The target, an SRPBCC family protein from Actinomycetota: MAESVKDSIDISATAEEIFDVATDFEKYPEWNPQIKKVKILETDEDGYATEVWFEVDAKVRKVKYTLEYDYSKWPKGYSWKLVEGDVKKLSGSYKFDEFEDVTDVTYQLSIDPGFSVPGFLKRQGEKQIVKGALEDLKKRVEKG

The starting binder, a nanobody: EVQLVESGGGLVQAGGSLRLSCVASGITVEITILAWYRQPPGNERDWVATIMGSSTHYADSVKGRFTVSRDNAKNTLYLQMNSLEPEDTATYYCWDVGKFIWGQGTLVTVSS

Computed backbone of the complex, before any changes:
């Protein structure tokens, strides 16, 4: 049973350029207005952030979680999963398929928020999160 | 930037009616999937109703008594609650599914 949602977008950049923007976690508040704080908790020997803490503004309260990152497929993508936080499960991945001056970026996401959500609503919510994230990343990479 | 503000809660007798409002800013209610949730005292938040395009969906416990709707000109989501029962006592929340954003909540108390 597939509990994840994915979507793709074309970004006019190399896979490495997109990878660098997407993993520059401390800059996320500059282009994702819901992400308020980011802390890099661990790095590997190559300097990539392997454990990152996030604080997201959900207005009534902040949502906090720590993600662990796997870069074994660099620069063709990477994946993450929840270590701990205010959700029950969170996992996802980027896949970067570069052809000439354009990269097809696939974003996959699965969230268990820890409270009851009807299945149809959960899938629609994940779809909207994925679409928004891809559009924001494209805008950041291509504009700046 | 995105805010959801609930209002319209209060004390009402069993059998009564109440209309809750959720005023949105930073999003467009017409094109946003929005849901009502409620949290009874000492319990988890439970799904109540969802509006998605022209479709509406309801939890079994409220079908026939509650109606979700929106006013696009006022960028506002509504929950019309009829035939209220003491079991409907809860803090009611408006929720933006795609951005994982909650309103502050509005308390509804149904007395017998």
């Amino acid at each position: 049973m597939a509990e994840s949602v994915k979507d793709s977008i074309d970004i006019s950049a190399t896979a490495e350029e997109i990878f660098d923007v997407a993993t520059d976690f401390e800059k996320y508040p500059e282009w994702n207005p819901q992400i308020k704080k980011v802390k890099i908790l661990e790095t590997d020997e190559d300097g990539y952030a392997t454990e990152v803490w996030f604080e997201v503004d959900a207005k009534v309260r902040k949502v906090k979680y720590t993600l662990e990152y796997d870069y074994s497929k660099w620069p063709k993508g990477y994946s993450w999963k929840l270590v701990e936080g205010d959700v029950k499960k969170l996992s996802g991945s980027y896949k970067f398929d570069e052809f000439e001056d354009v990269t097809d970026v696939t974003y996959q996401l699965s969230i268990d928020p820890g409270f009851s959500v009807p299945g149809f609503l959960k899938r629609q919510g994940e779809k909207q999160i994925v679409k928004g994230a891809l559009e924001d990343l494209k805008k950041r990479v291509e504009k700046g | 930037e995105v805010q959801l503000v609930e209002s319209g809660g209060g004390l009402v007798q069993a059998g009564g009616s109440l209309r809750l409002s959720c005023v949105a800013s930073g999003i467009t209610v017409e094109i946003t999937i929005l849901a009502w949730y409620r949290q009874p005292p000492g319990n988890e938040r439970d799904w109540v109703a969802t509006i998605m395009g022209s479709s509406t969906h309801y939890a079994d416990s409220v079908k026939g008594r509650f109606t979700v709707s929106r006013d696009n000109a006022k960028n506002t989501l509504y929950l019309q609650m009829n035939s209220l029962e003491p079991e409907d006592t809860a803090t009611y929340y408006c929720w933006d599914v795609g951005k994982f954003i909650w309103g502050q909540g509005t308390l509804v108390t149904v007395s017998s």

The site centers on a target helix carrying Phe120, Leu121, Gln124 and Gly125, the preceding loop from Pro113 to Pro118, and nearby loops bearing Gln34 and Lys59. The nanobody meets this largely nonpolar surface with all three CDRs and part of its framework. Numbering runs sequentially along each chain and follows no antibody scheme. All structures and binding effects here are computed, not measured.

## Trial 1: Ala35Ile

Ala35Ile sends predicted binding sharply downward. In CDR1, Ala35 only grazes the target's Leu121, and with isoleucine the model finds no reliable binding arrangement. The gap may be too small for so large a side chain. The starting design remains the current lead.

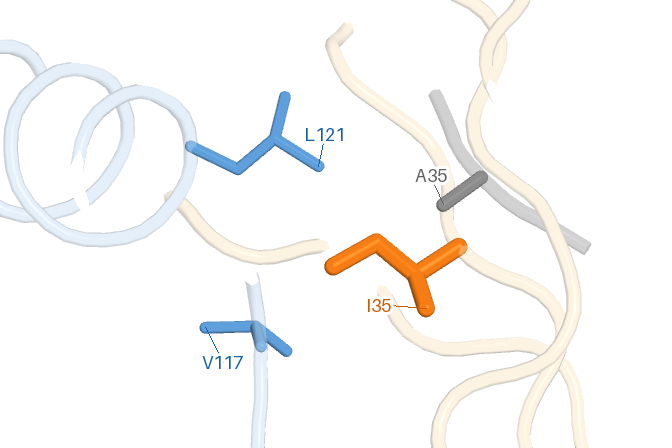
Ala35Ile beside target Val117 and Leu121, with the old side chain in gray, the new one in orange and target residues in blue. These views use one predicted model apiece and draw its polar contacts as dashes; some don't hold up in repeat predictions, and the text doesn't count them.

## Trial 2: Thr50Ile/Gly98Ser

The call for Thr50Ile/Gly98Ser is that predicted binding is far down. Thr50 in CDR2 rests against target Phe120, while Gly98 in CDR3 skims the helix at Gly125, Gln128 and Ile129. The variant cannot be placed with confidence, and either change could be responsible. Neither is kept.

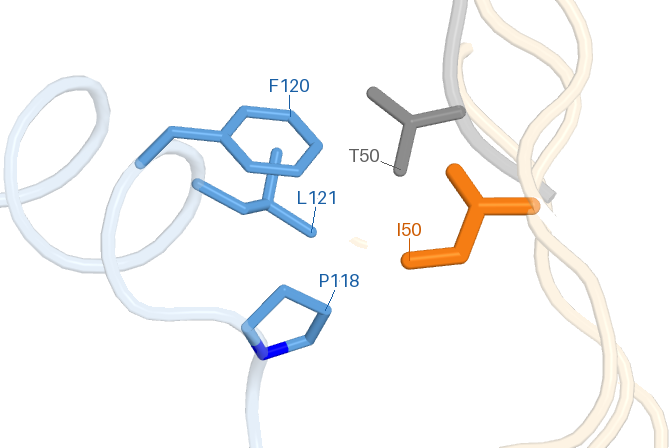
Thr50Ile with target Pro118, Phe120 and Leu121.

## Trial 3: Gly98Leu

With Gly98Leu, the modelled complex seems more loosely bound. Leucine could in principle fill the space between glycine and the target helix, but no dependable pose emerges in this background, so contacts cannot explain the loss. The change is set aside.

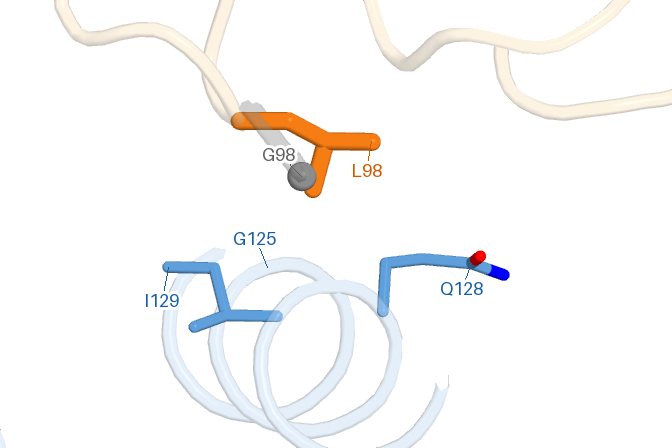
Gly98Leu with target Gly125, Gln128 and Ile129.

## Trial 4: Phe100Tyr

When Phe100Tyr is introduced, the predicted complex is tighter. This CDR3 ring originally lies against target Pro113 and Phe115. Tyrosine keeps Pro113 and trades Phe115 for Ile111 and Ile129. Its hydroxyl shows no hydrogen bond to the target, so the gain may come from reseating the ring among nonpolar side chains. This becomes the current lead.

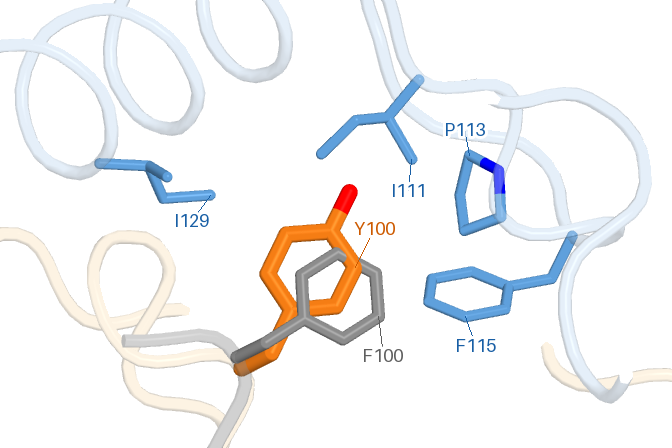
Phe100Tyr with target Ile111, Pro113, Phe115 and Ile129.

## Trial 5: Lys99Thr

Lys99Thr is tried, and binding holds about steady in the model. Both residues at this CDR3 position hydrogen-bond to target Gln34 through their backbone, which may be why the side chain matters little. Binder Trp95 also picks up target Leu121, without clear benefit. The current lead keeps lysine.

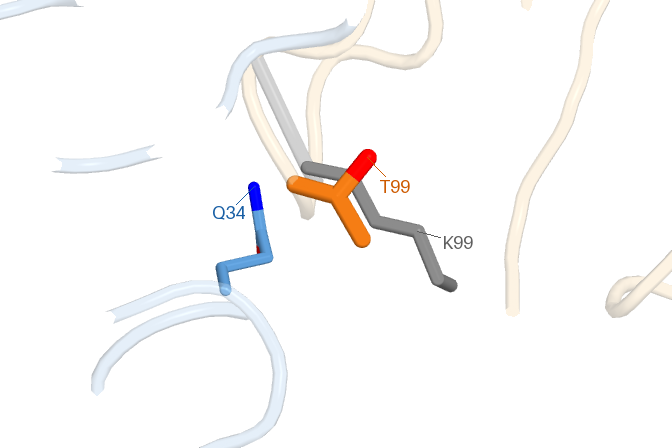
Lys99Thr with target Gln34.

## Trial 6: Ile31Lys/Ala35Thr/Met52Leu/Gly98Leu

Evaluating Ile31Lys/Ala35Thr/Met52Leu/Gly98Leu suggests far better predicted binding. Position 31 in CDR1 has no lasting target contact before or after. Thr35, smaller than the isoleucine tried earlier, sits against target Leu121, and Leu52 in CDR2 retains methionine's contacts with target Phe120 and Gln124.

Leu98 now covers Gly125, Gln128 and Ile129 on the helix, where the target's glycine leaves room for a side chain. Its backbone takes over the hydrogen bond to target Gln34 from binder Lys99. Elsewhere, binder Tyr100 loses Ile129, while binder Glu1 gains contact with Ala58 and a salt bridge to Lys62, though it nears the like-charged Asp57.

No single change can take the credit. Gly98Leu alone lowered predicted binding in the starting design, so its effect appears to depend on its neighbors. All four changes enter the current lead.

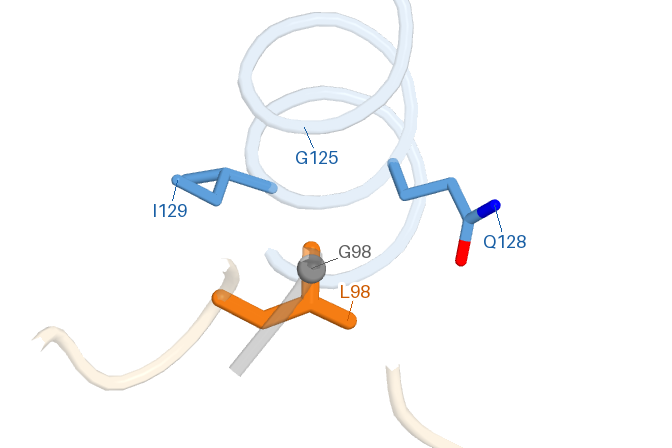
Gly98Leu with target Gly125, Gln128 and Ile129.

## Trial 7: Ile33Thr

Ile33Thr moves predicted binding steeply downward. In the current lead, Ile33 of CDR1 leans on target Gln124 and Gln128, and with threonine the pose becomes uncertain. A shorter, more polar side chain probably covers this helix face poorly. The change is dropped.

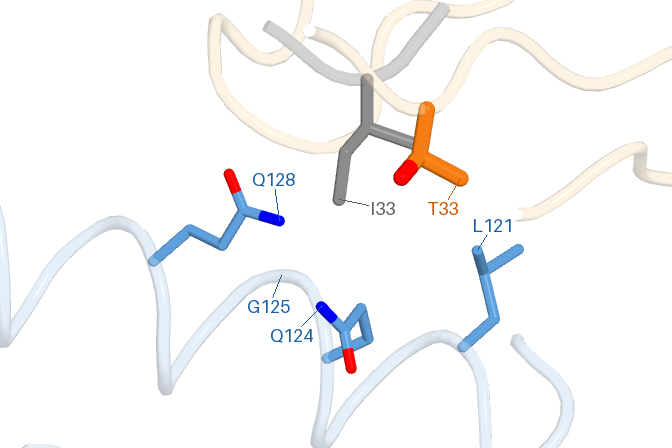
Ile33Thr with target Leu121, Gln124, Gly125 and Gln128.

## Trial 8: Tyr100Lys

For Tyr100Lys, the prediction is that binding is far down. Tyr100 now nestles among target Val87, Ile111 and Pro113, whereas the lysine variant has no trustworthy placement. Lysine removes the broad ring and would bring a charge into a nonpolar patch, both likely costs. Tyrosine stays.

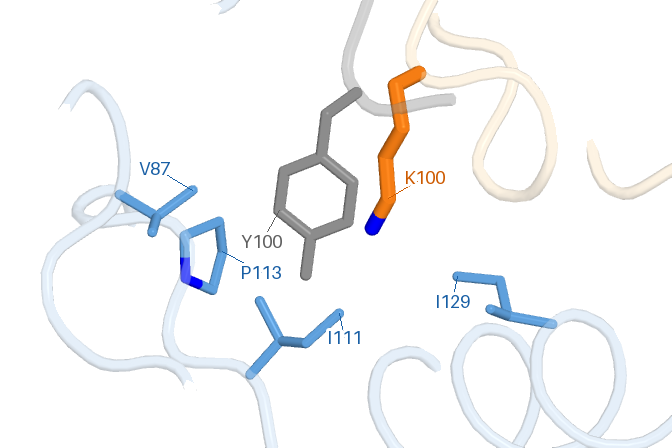
Tyr100Lys with target Val87, Ile111, Pro113 and Ile129.

## Trial 9: Leu98Phe

With Leu98Phe, the modelled complex seems much more loosely bound. Phenylalanine still meets target Gly125 and Gln128 but loses Ile129, and the backbone hydrogen bond to Gln34 passes back to binder Lys99. Binder Glu1 exchanges target Ala58 and Lys62 for a salt bridge to Lys59, which binder Ile101 also touches, and binder Val2 loses its backbone hydrogen bond to Asp57. The rigid ring may fit the helix badly enough to shift the whole binder. Leucine stays.

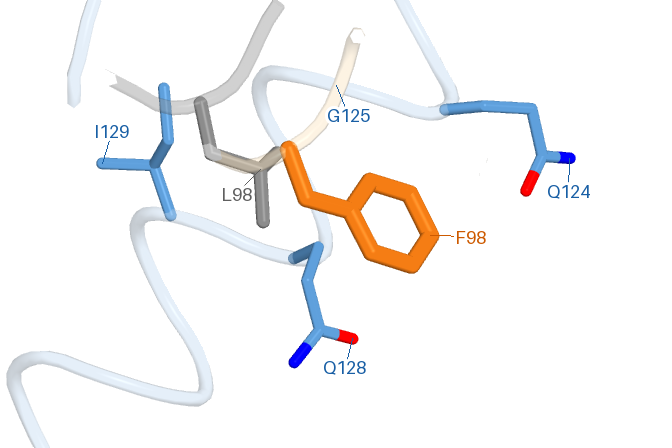
Leu98Phe with target Gln124, Gly125, Gln128 and Ile129.

## Trial 10: Thr50Ser/Leu52Gln/Val97Leu/Leu98Ala

When Thr50Ser/Leu52Gln/Val97Leu/Leu98Ala is introduced, the predicted complex is far weaker. In the current lead, Thr50 brushes target Phe120 and Leu121, Leu52 meets Phe120 and Gln124, Val97 in CDR3 meets Leu121, and Leu98 spans the helix. The variant yields no convincing pose. Lost nonpolar surface at 52 and 98, or crowding at 97, could contribute, but these cannot be separated. None is kept.

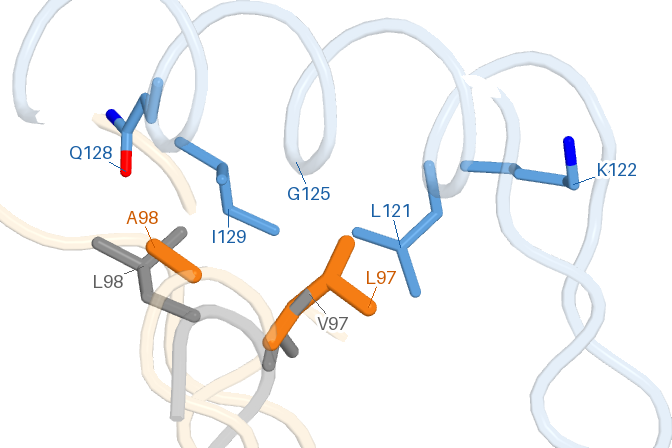
Leu98Ala and Val97Leu with target Leu121, Lys122, Gly125, Gln128 and Ile129.

## Trial 11: His57Tyr

Trying His57Tyr leaves modelled binding roughly steady. Either ring at this CDR2 position lies against target Phe120, and the larger one finds no new partner, which plausibly explains the tie. The current lead keeps histidine.

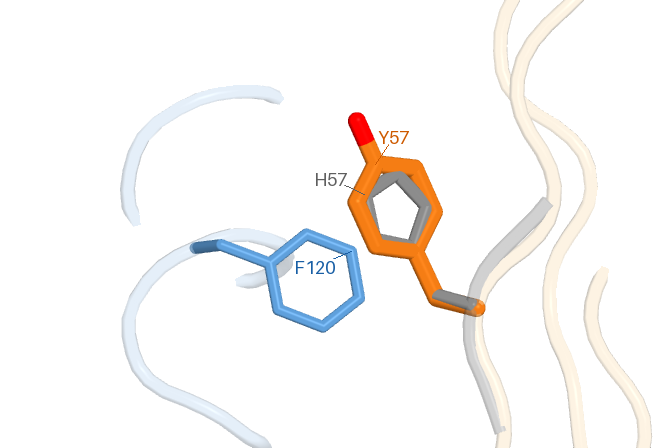
His57Tyr with target Phe120.

## Trial 12: Ile33Leu/Lys99Thr

Assessing Ile33Leu/Lys99Thr suggests better predicted binding. Binder residue 33 moves from target Gln124 and Gln128 to Leu121, a more nonpolar partner. Thr99 keeps contact with target Gln34 but gives up the hydrogen bond that Lys99 makes by now to the backbone of target Pro33. Binder Lys31 gains a salt bridge to Asp136 and binder Thr50 settles against Phe120, while binder Glu1 loses Ala58 and Lys62.

The earlier tie for Lys99Thr hints that Leu33 matters more, but the background has changed since then. Both changes join the current lead.

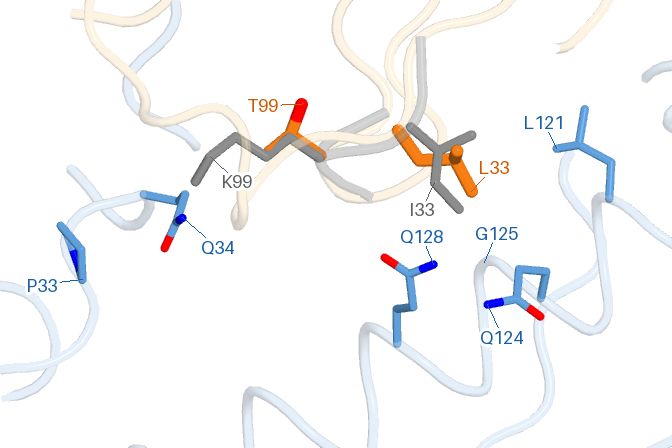
Ile33Leu and Lys99Thr with target Pro33, Gln34, Leu121, Gln124, Gly125 and Gln128.

## Trial 13: Lys31Arg/Thr50Ala/Leu98Ile/Tyr100Phe

Lys31Arg/Thr50Ala/Leu98Ile/Tyr100Phe moves predicted binding in no clear direction. Arg31 preserves the salt bridge to target Asp136 and also touches target Pro33. Ala50 swaps Phe120 for Leu121, and Ile98 holds Gln128 and Ile129 but loses Gly125. Phe100 keeps Val87, Ile111 and Pro113 and adds Val63, so the tyrosine hydroxyl seems dispensable here. Binder Leu33 and Trp95 also reach target Gln124 and Pro113, respectively.

These conservative changes may each be neutral, or their effects may cancel. The current lead is unchanged.

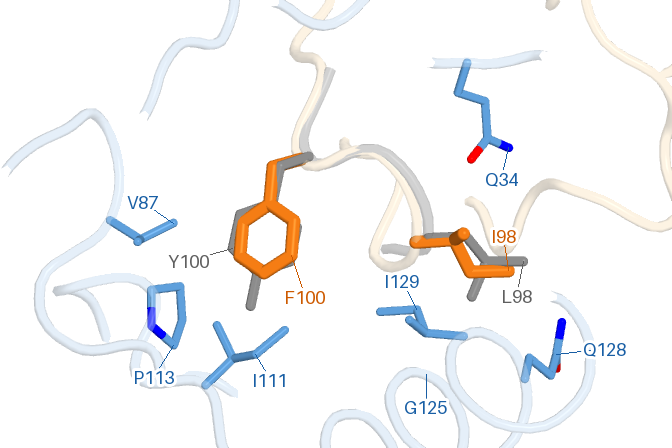
Tyr100Phe and Leu98Ile with target Gln34, Val87, Ile111, Pro113, Gly125, Gln128 and Ile129.

## Trial 14: Leu33Ile/Leu98Gly/Thr99Leu/Tyr100Phe

The call for Leu33Ile/Leu98Gly/Thr99Leu/Tyr100Phe is that predicted binding is sharply down. Ile33 leaves target Leu121 for Gln124, Gly98 makes only glancing contact with the helix, and Leu99 still touches Gln34. Phe100 retains only Pro113. Binder Lys31 loses its salt bridge to Asp136, and binder Val2 loses its backbone hydrogen bonds to Asp57 and Lys59.

Phe100 was well seated in the previous trial, so its poorer fit may follow from nearby changes, such as removing the side chain at 98. None is carried forward.

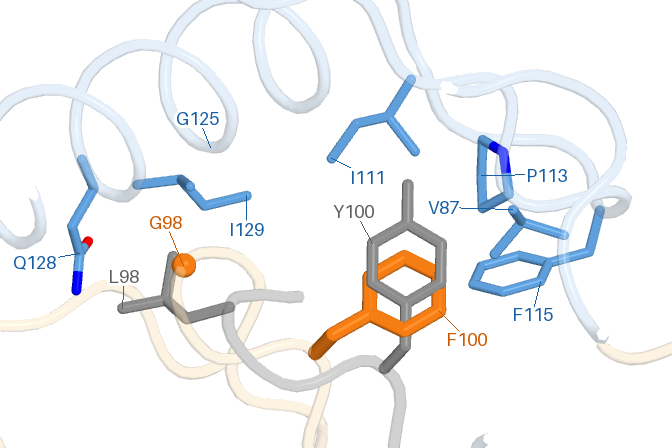
Tyr100Phe and Leu98Gly with target Val87, Ile111, Pro113, Phe115, Gly125, Gln128 and Ile129.

## Trial 15: Thr35Ile/Leu52Gln/Leu98Met/Thr99Tyr

With Thr35Ile/Leu52Gln/Leu98Met/Thr99Tyr, the modelled complex seems far more loosely bound. The replaced residues touch target Leu121, Phe120, the helix around Gly125, and Gln34, respectively, and the variant has no reliable pose to compare. Ile35 and Gln52 both appeared in earlier losses, which makes them suspects, though only Ile35 has been tried alone. The current lead stands.

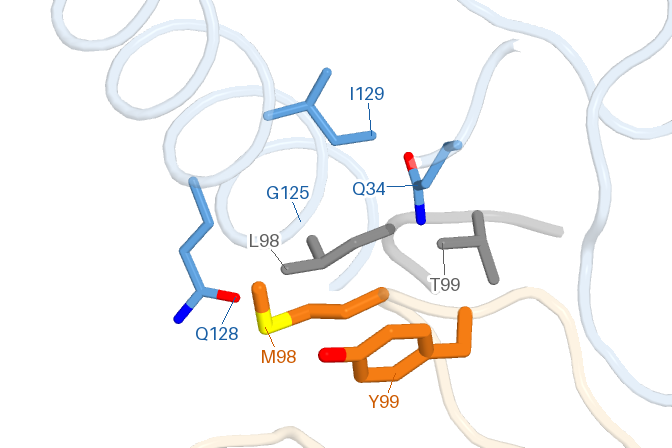
Leu98Met and Thr99Tyr with target Gln34, Gly125, Gln128 and Ile129.

## The final design

The best design overall comes from trial 12: EVQLVESGGGLVQAGGSLRLSCVASGITVEKTLLTWYRQPPGNERDWVATILGSSTHYADSVKGRFTVSRDNAKNTLYLQMNSLEPEDTATYYCWDVLTYIWGQGTLVTVSS

It carries Ile31Lys/Ile33Leu/Ala35Thr/Met52Leu/Gly98Leu/Lys99Thr/Phe100Tyr. Its interface is modelled with confidence, and its predicted binding is far better than that of the starting design.

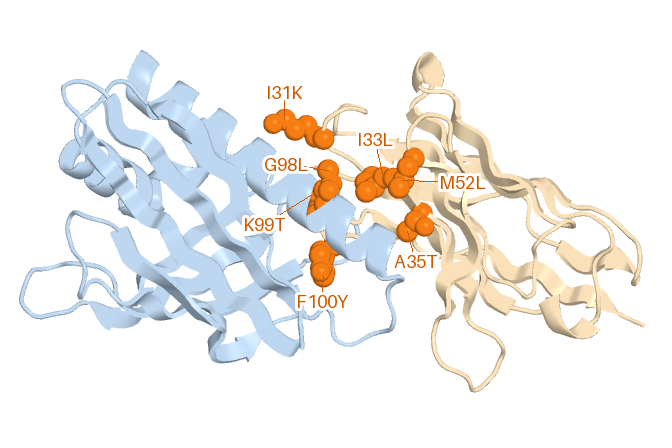
The whole final complex, with the target in pale blue, the binder in pale orange and side chains that differ from the start as orange spheres.

## What this target wants

The predictions favor closely fitted nonpolar side chains along the target helix. Target Leu121 is met by leucine at binder position 33, a modest threonine at 35 and valine at 97. Target Phe120 is covered by Trp47, Thr50, Leu52 and a ring at 57, either histidine or tyrosine. Given suitable neighbors, position 98 favors leucine, or perhaps isoleucine, across Gly125, Gln128 and Ile129. Position 100 favors an aromatic ring against Val87, Ile111 and Pro113.

At the edge, a positive residue at 31 can pair with target Asp136, while 99 accepts lysine or threonine. Binder Tyr37, Trp95 and Trp102 surround target Phe115, and Val2 forms backbone hydrogen bonds with Asp57 and Lys59, though none of these binder positions was varied.

The predictions argue against threonine at 33, isoleucine at 35, phenylalanine at 98 and lysine at 100. Glutamine at 52 and very small residues at 98 are also suspect, although those changes were made only in combination.